User: The target is a DUF4376 domain-containing protein from Comamonas.

Target sequence: MSTIDWTQRKAAPTASERLQVERDRLHRLVNEQYAKRMSAVALPYPQYERESWPIQLQEAQALAADPEAATPWIDACATQRGLECSELAQRILTKDSAYRFISGQLTGARQAHEDAIEALQDLEALRSYDETQGWPQA

Starting binder sequence: SEDSDIGYEALALIDEADKADPGPAILDIFERIDKIVLEEFSGSGKTTAQFRAELDATQADFKRLMQ

Structure prediction before any mutation:
């Protein structure tokens, strides 16, 4: 005959447990804000061109550091587009710089929200926290 | 509108400028965008308003080129 072990019943949530439930909710909402905004900065190129981006960037950086660098991807692309290799390299570097800037801003906004949420010790402050503020706007 | 949108606006301008025919005027547009973004990223002494003004001027010049 089995009996219920009442010593294993879960007690009411502690103040600390209630705070953590709210922090977990806010971290999920912050991640949703981050994911939405990151998806808006996806490069507008075909998948095959996006897959070659690391090679493009490596060659563009090499050409910027050494005008005699071997840049076979850039050479071929620039020929088909009618661009000088140095001009194509600059376009590649500029696109990468802009993406890194936005990515850094969005990551910083996410981390700033995470820091603020972890610093709050008041349940009502957590419940009224506005995770939609402080982001760069599209 | 927020002045912190420089990155999004720079990407949009890059996408449009990449469709333009090659040449020194378009290359200048790309170099100006690159400088604005790199200086923002590197934490230069310029204010957000100064970067905004530089990006707006670059966009206006690009639009004039494409008339």
């Amino acid at each position: 005959m089995s009996t219920i072990d009442w010593t294993q019943r879960k007690a009411a949530p502690t103040a600390s447990e209630r705070l953590q439930v709210e922090r977990d909710r806010l971290h999920r909402l912050v991640n949703e804000q981050y994911a939405k905004r990151m998806s808006a900065v996806a490069l507008p190129y075909p998948q095959y061109e996006r897959e070659s981006w690391p090679i493009q960037l490596q060659e563009a950086q090499a050409l910027a550091a050494d005008p005699e660098a071997a840049t076979p991807w850039i050479d071929a692309c620039a020929t088909q587009r009618g661009l000088e290799c140095s001009e194509l390299a600059q376009r590649i570097l500029t696109k990468d710089s802009a993406y890194r800037f936005i990515s850094g801003q969005l990551t910083g906004a996410r981390q700033a929200h995470e820091d603020a949420i972890e610093a709050l010790q008041d349940l009502e402050a957590l419940r009224s926290y506005d995770e939609t503020q402080g982001w760069p706007q599209a | 509108s927020e002045d912190s949108d420089i990155g999004y606006e720079a990407l949009a301008l890059i996408d449009e400028a990449d469709k333009a025919d090659p040449g020194p005027a378009i290359l200048d547009i790309f170099e100006r965008i690159d400088k604005i973004v790199l200086e923002e990223f590197s934490g230069s002494g310029k204010t957000t308003a100064q970067f905004r003004a530089e990006l707006d001027a670059t966009q206006a010049d690009f639009k004039r080129l494409m008339q």

Reply: All structures and effects of sequence changes here are inferred from computational predictions, not measured.

User: With the starting binder as the reference, does Y8D+D21A make the association less stable?

Reply: Yes, it is predicted to be less stable. Tyr8, in binder helix 1, rests against target Val41, Ile102 and Pro136 through Ala138, while Asp21 in the binder's loop only grazes target Arg91. The design has no reliable placement, plausibly because a short, charged aspartate suits that largely nonpolar patch poorly.

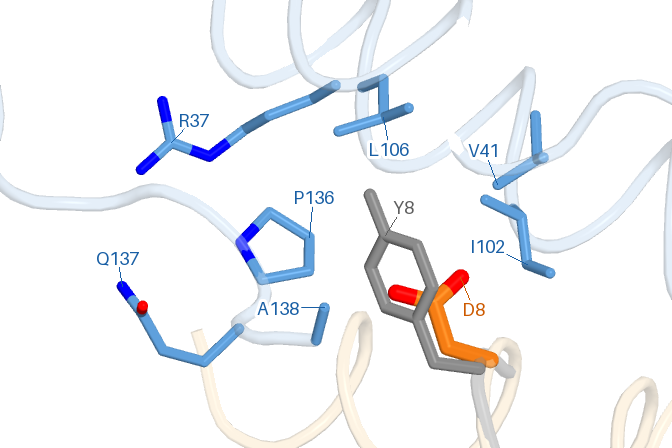
Y8D overlaid on the reference near target Val41, Ile102 and Pro136, with the old side chain gray, the new orange and target residues blue. In every panel, a dashed line is a polar contact in that particular model; the discussion ignores those that don't recur across predictions.

User: Does D5A+F30R weaken or strengthen the binder's grip?

Reply: It weakens the predicted grip. Binder Asp5 hydrogen-bonds to the backbone of target Gln137, and Phe30, in binder helix 2, lies against target Arg91 and Thr94. The new arrangement is uncertain. An arginine beside Arg91 may be repelled, but either swap could be responsible.

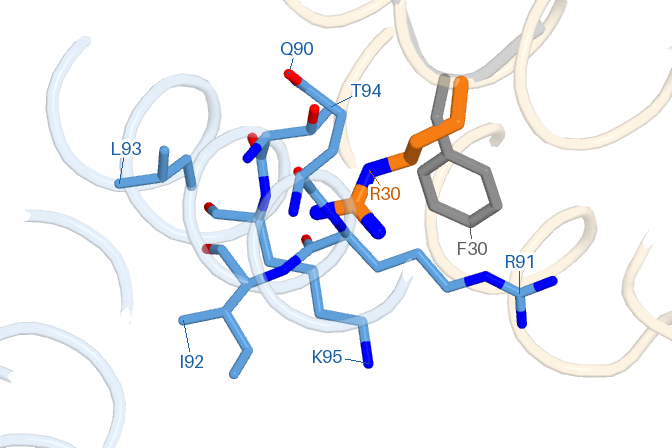
F30R overlaid near target Arg91 and Thr94.

User: Identify the impact of L27Y on binding strength.

Reply: Predicted binding strength decreases. Leu27, in binder helix 2, sits against target Glu87 and Gln90. The tyrosine design cannot be placed confidently, so crowding by the larger ring is only a possible explanation.

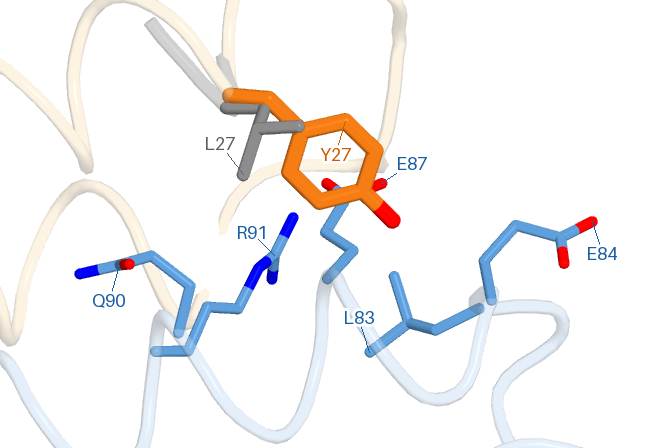
L27Y overlaid near target Glu87 and Gln90.

User: Classify I6F+F30H as affinity-enhancing, affinity-reducing or neutral.

Reply: Affinity-reducing, as modelled. In the reference, binder Ile6 touches target Phe101, and binder Phe30 meets target Arg91 and Thr94. No dependable pose emerges. Histidine may be too small and polar to replace Phe30, though the added bulk at position 6 could also matter.

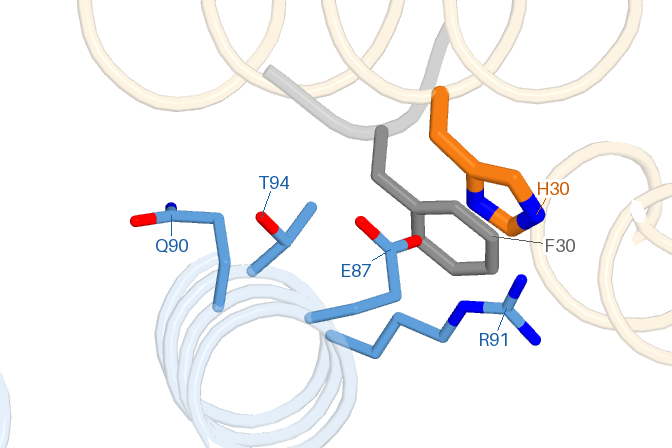
F30H beside target Arg91 and Thr94.

User: Tell me what D18G+E40F does to affinity.

Reply: It lowers predicted affinity. Asp18, in binder helix 1, forms salt bridges with target Arg81, Arg91 and Lys95, while binder Glu40 leans on target Phe101. The new contacts are unresolved. Glycine cannot pair with that positive cluster and may loosen the helix, but its effect is not isolated.

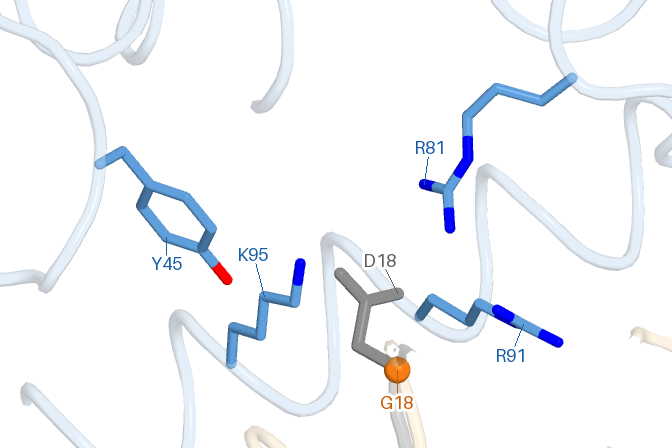
D18G overlaid near target Arg81, Arg91 and Lys95.

User: Does P22K make the association less stable?

Reply: Yes, computed stability falls. Pro22, in the binder's loop, nestles against target Leu83, and the lysine design finds no convincing position. A flexible, charged chain may sacrifice both that nonpolar contact and the loop's rigidity.

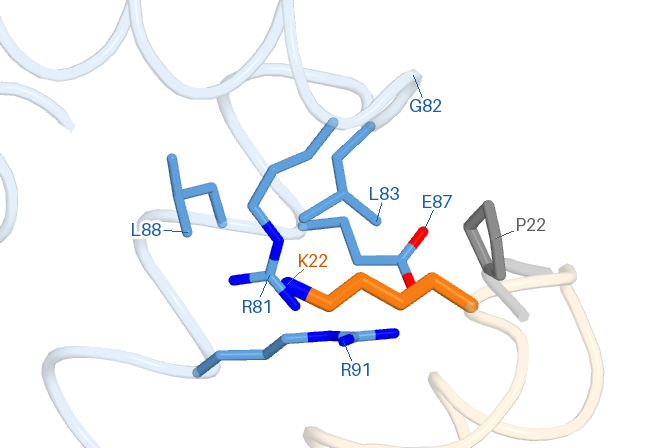
P22K overlaid near target Leu83 and Glu87.

User: Does D3L weaken or strengthen the grip?

Reply: It strengthens the modelled grip, and this design becomes the reference. Asp3, early in binder helix 1, has no steady partner, whereas leucine brushes target Phe101 and Gln105. Elsewhere, binder Asp34 gains a hydrogen bond to target Gln90, and binder Phe41 meets target Arg100. Binder Asp5 loses its hydrogen bond to target Gln137, and binder Ile6 leaves target Phe101. The benefit may reflect this resettling more than leucine's light touch.

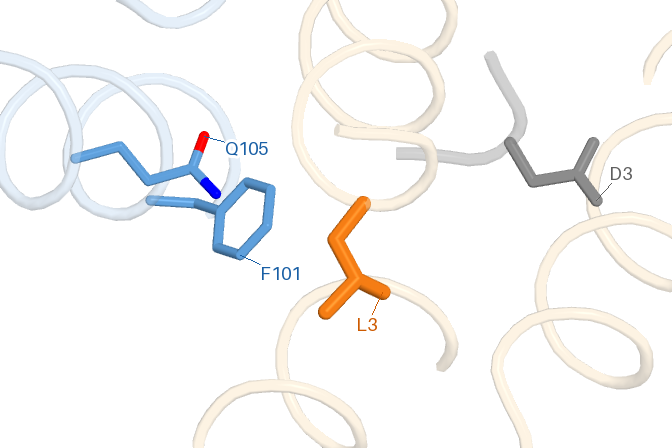
D3L near target Phe101 and Gln105, with the old binder overlaid on the new pose.

User: Identify the impact of A17L+E31D on binding strength.

Reply: Predicted binding strength drops sharply. Ala17, in binder helix 1, hardly reaches target Arg91, and Glu31, in binder helix 2, rests on target Gln90. With no trustworthy pose, extra bulk at 17 and a shorter, less helix-friendly residue at 31 both remain possible causes.

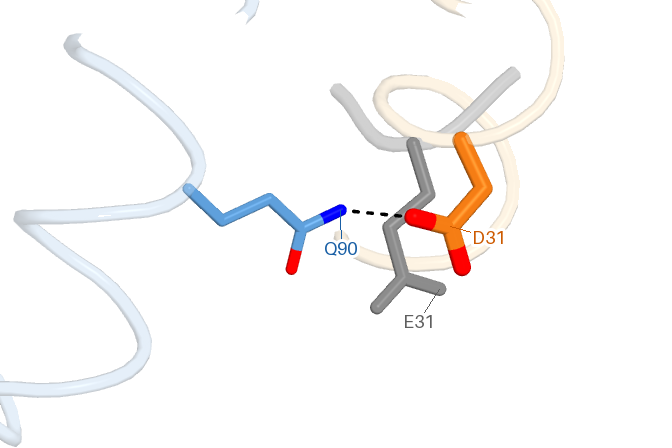
E31D beside target Gln90.

User: How would you classify D5R+D21P for affinity?

Reply: Strongly affinity-enhancing in the prediction, making it the new reference. Binder Asp5 only skims target Gln137 at this stage, while the longer arginine lies against target Ala138. Binder position 21 grazes target Arg91 before and after. Proline may stiffen the loop, but the modest contact change does not explain so large a gain, and neither swap is tested alone.

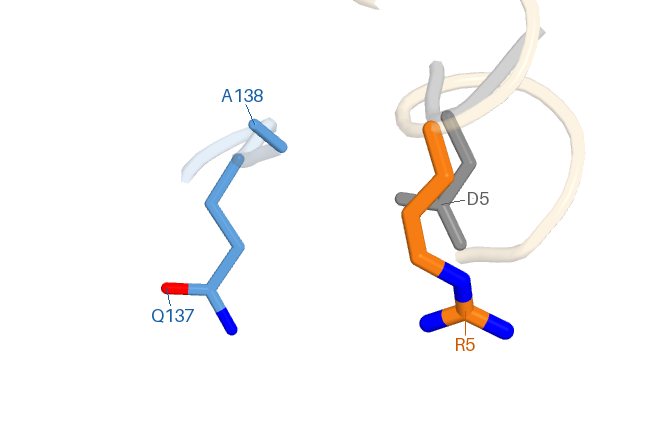
D5R beside target Gln137 and Ala138.

User: Tell me what E31K+E40M does to affinity.

Reply: It raises expected affinity, and both swaps carry forward. These positions in binder helix 2 keep their partners: 31 touches target Gln90, and 40 touches target Phe101. Methionine plausibly suits an aromatic face better than charged glutamate does, though the lysine may contribute too.

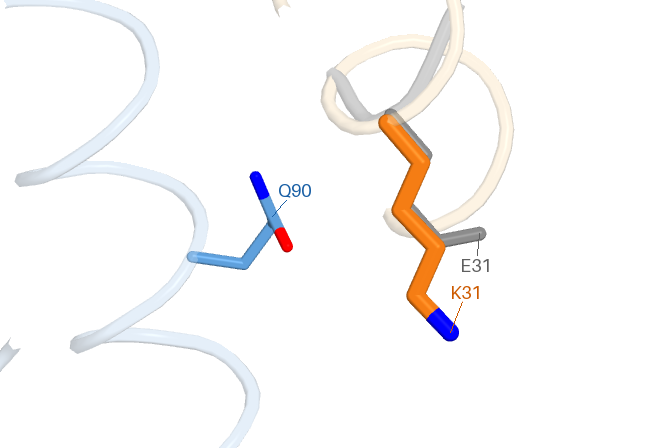
E31K beside target Gln90.

User: Does D18A+D34S make the association less stable?

Reply: Yes, it is predicted to be far less stable. Binder Ala18 keeps a backbone hydrogen bond to target Arg91, but the salt bridges to target Arg81, Arg91 and Lys95 disappear. Binder Ser34 still touches target Thr94, yet lacks aspartate's hydrogen bonds to target Gln90 and Ser97. A new bond from binder Ser4 to the backbone of target Gln137 apparently cannot compensate.

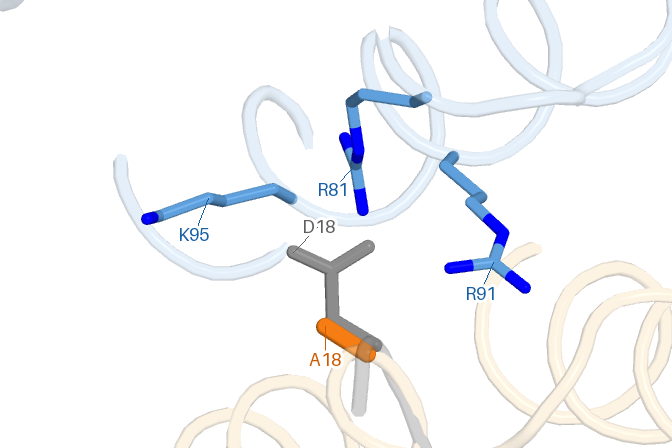
D18A beside target Arg81, Arg91 and Lys95.

User: Does D15L+F30E weaken or strengthen the grip?

Reply: It greatly weakens the predicted grip. Asp15, in binder helix 1, only brushes target Pro44 and Tyr45, whereas binder Phe30 lies against target Arg91 and Thr94. The design has no reliable placement. Trading that ring for a charge seems the likelier cause, although the swaps are not separated.

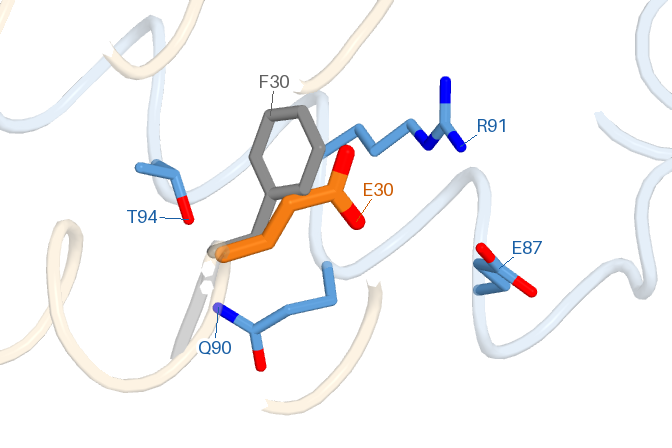
F30E overlaid near target Glu87, Arg91 and Thr94.

User: Identify the impact of A17L alone on binding strength.

Reply: Computed binding strength decreases. Binder Leu17 scarcely reaches target Arg91, just like alanine, so the contacts do not explain the loss. It does suggest that this swap contributes to the A17L+E31D result.

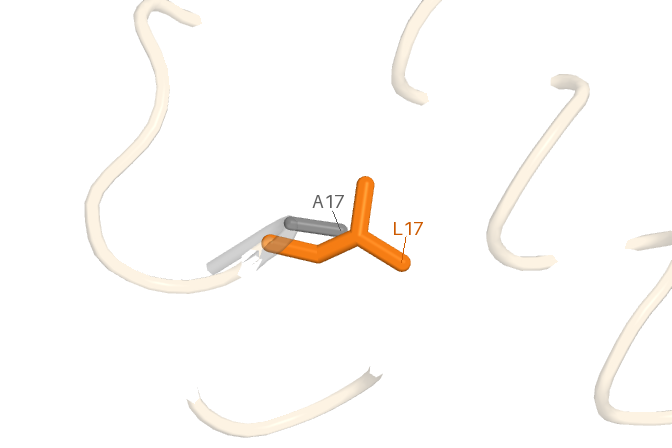
A17L, with no target residue close enough to draw.

User: Classify G7I+F41S by its effect on affinity.

Reply: Affinity-enhancing, as predicted by the model, so it becomes the reference. Gly7, in binder helix 1, makes only glancing contact, while isoleucine settles against target Ala98, Phe101 and Ile102. Binder Ser41 gives up phenylalanine's packing against target Arg100 and Phe101, and binder Val37 loses target Ala98. Filling the nonpolar patch from position 7 may outweigh those losses, though neither swap is isolated.

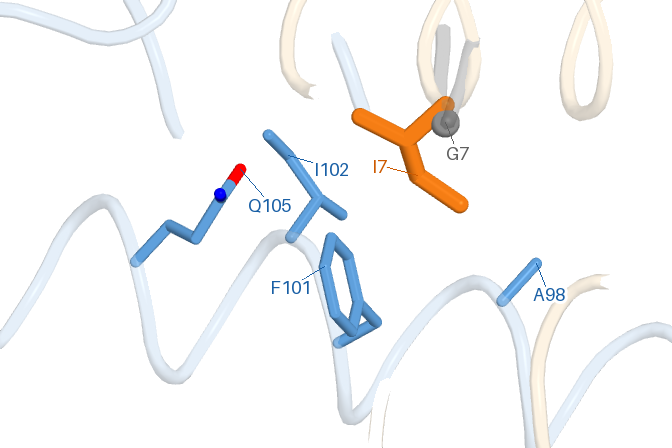
G7I beside target Ala98, Phe101 and Ile102.

User: Tell me what I14T+F30N does to affinity.

Reply: It lowers predicted affinity steeply. Binder Ile14 rests on target Thr94 and Lys95, and binder Phe30 meets Thr94 from the other helix. The new pose is uncertain, but smaller, polar side chains probably strip nonpolar cover from this stretch of target helix.

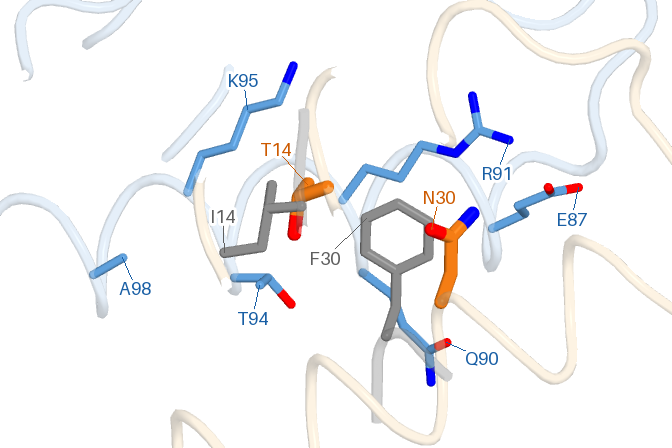
I14T+F30N beside target Arg91, Thr94 and Lys95.

User: Does L11V make the association less stable?

Reply: Yes, modelled stability declines. Leu11, in binder helix 1, contacts target Ala98 and Ile102, while valine merely grazes Ala98. Both are nonpolar, so reach appears to matter here.

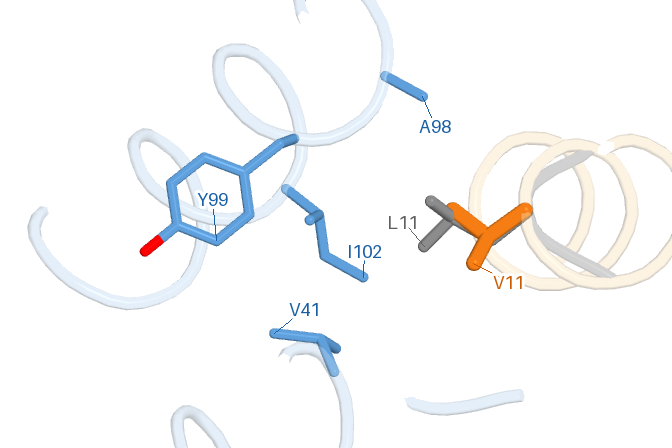
L11V beside target Ala98 and Ile102.

User: Does P22A+V37I weaken or strengthen the grip?

Reply: Neither: the predicted grip is essentially unchanged, and the reference stays. Binder Ala22 trades proline's packing against target Leu83 for light touches around it. Binder Ile37 keeps target Ser97 and Phe101 and adds Ala98, while binder Ala20 gains a backbone hydrogen bond to target Arg91. The swaps may each be tolerated or may offset one another.

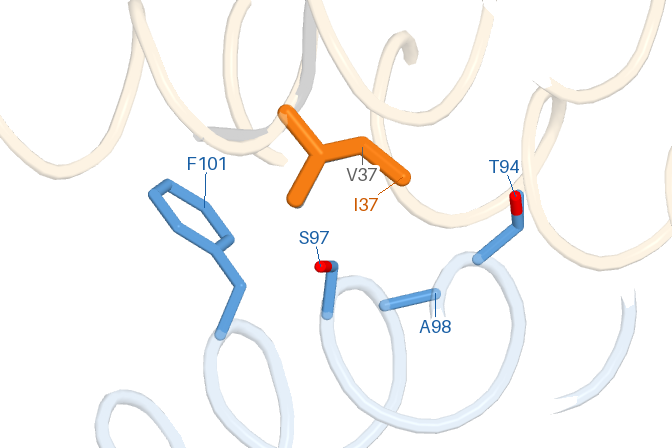
V37I beside target Ser97, Ala98 and Phe101.

User: Identify the impact of I7F+M40L on binding strength.

Reply: Expected binding strength falls by a large margin. Binder Phe7 keeps isoleucine's partners, but binder Leu40 hardly reaches target Phe101, where methionine rests, and binder Leu11 loses target Ile102. Gains elsewhere, including binder Val37 against target Ala98, do not make up for it. The ring may crowd its neighbours, or leucine may lack methionine's reach.

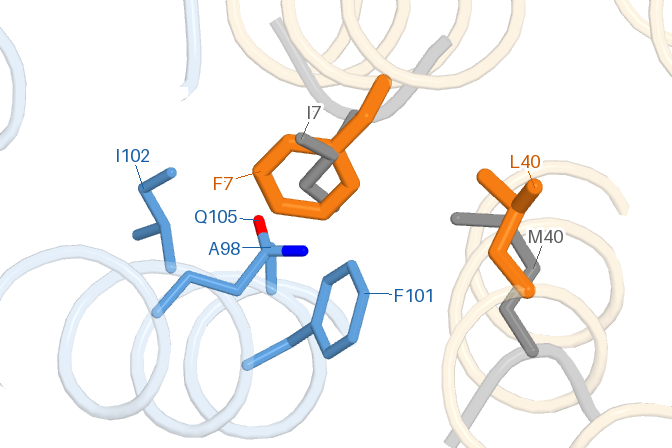
I7F+M40L beside target Ala98, Phe101 and Ile102.

User: Is A20L+G23A affinity-enhancing, affinity-reducing or neutral?

Reply: Affinity-reducing, by prediction. In the binder's loop, position 20 goes from grazing target Arg91 to making a backbone hydrogen bond with it, but Ala23 loses glycine's backbone bond to target Glu87. Glycine may allow a loop shape that alanine resists, though leucine could share the blame.

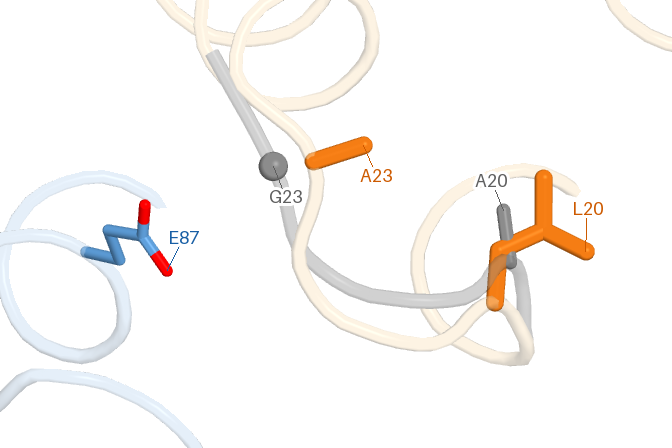
A20L+G23A beside target Glu87.

User: Which design is best overall, and what does this target want from a binder?

Reply: The best carries D3L+D5R+G7I+D21P+E31K+E40M+F41S. It is predicted to bind far better than the start, with a confidently modelled interface.

Final sequence: SELSRIIYEALALIDEADKAPPGPAILDIFKRIDKIVLEMSSGSGKTTAQFRAELDATQADFKRLMQ

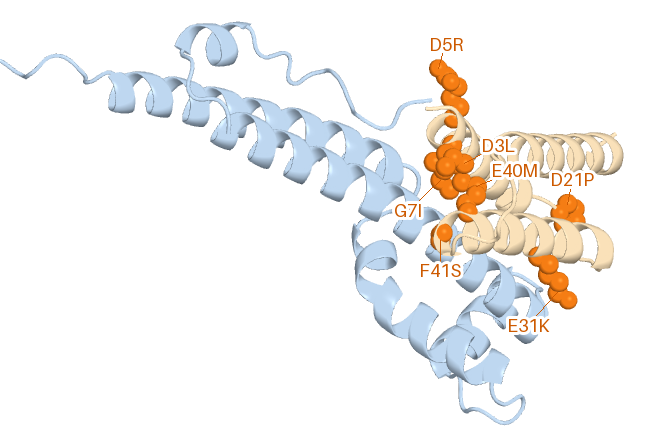
The final complex, with the target pale blue, the binder pale orange and changed side chains as orange spheres.

The predictions favor nonpolar side chains of suitable reach around target Ala98, Phe101 and Ile102, supplied by binder Ile7, Leu11, Val37 and Met40. Binder Tyr8 extends this surface to target Pro136 through Ala138, binder Ile14 and Phe30 cover target Thr94, and binder Leu27 meets target Glu87 and Gln90.

They also favor polar anchors: binder Asp18 facing target Arg81, Arg91 and Lys95, binder Asp34 bonding to target Gln90 and Ser97, and the backbone of binder Gly23 meeting target Glu87. Binder Leu3 helps as a single swap, while Arg5 with Pro21, Lys31 with Met40, and Ile7 with Ser41 are supported only as pairs.

On the binder, single swaps argue against valine at 11, leucine at 17, lysine at 22 and tyrosine at 27. Paired swaps caution, less directly, against replacing Tyr8 or Phe30 with polar or charged residues, removing the acids at 18 and 34, or combining phenylalanine at 7 with leucine at 40.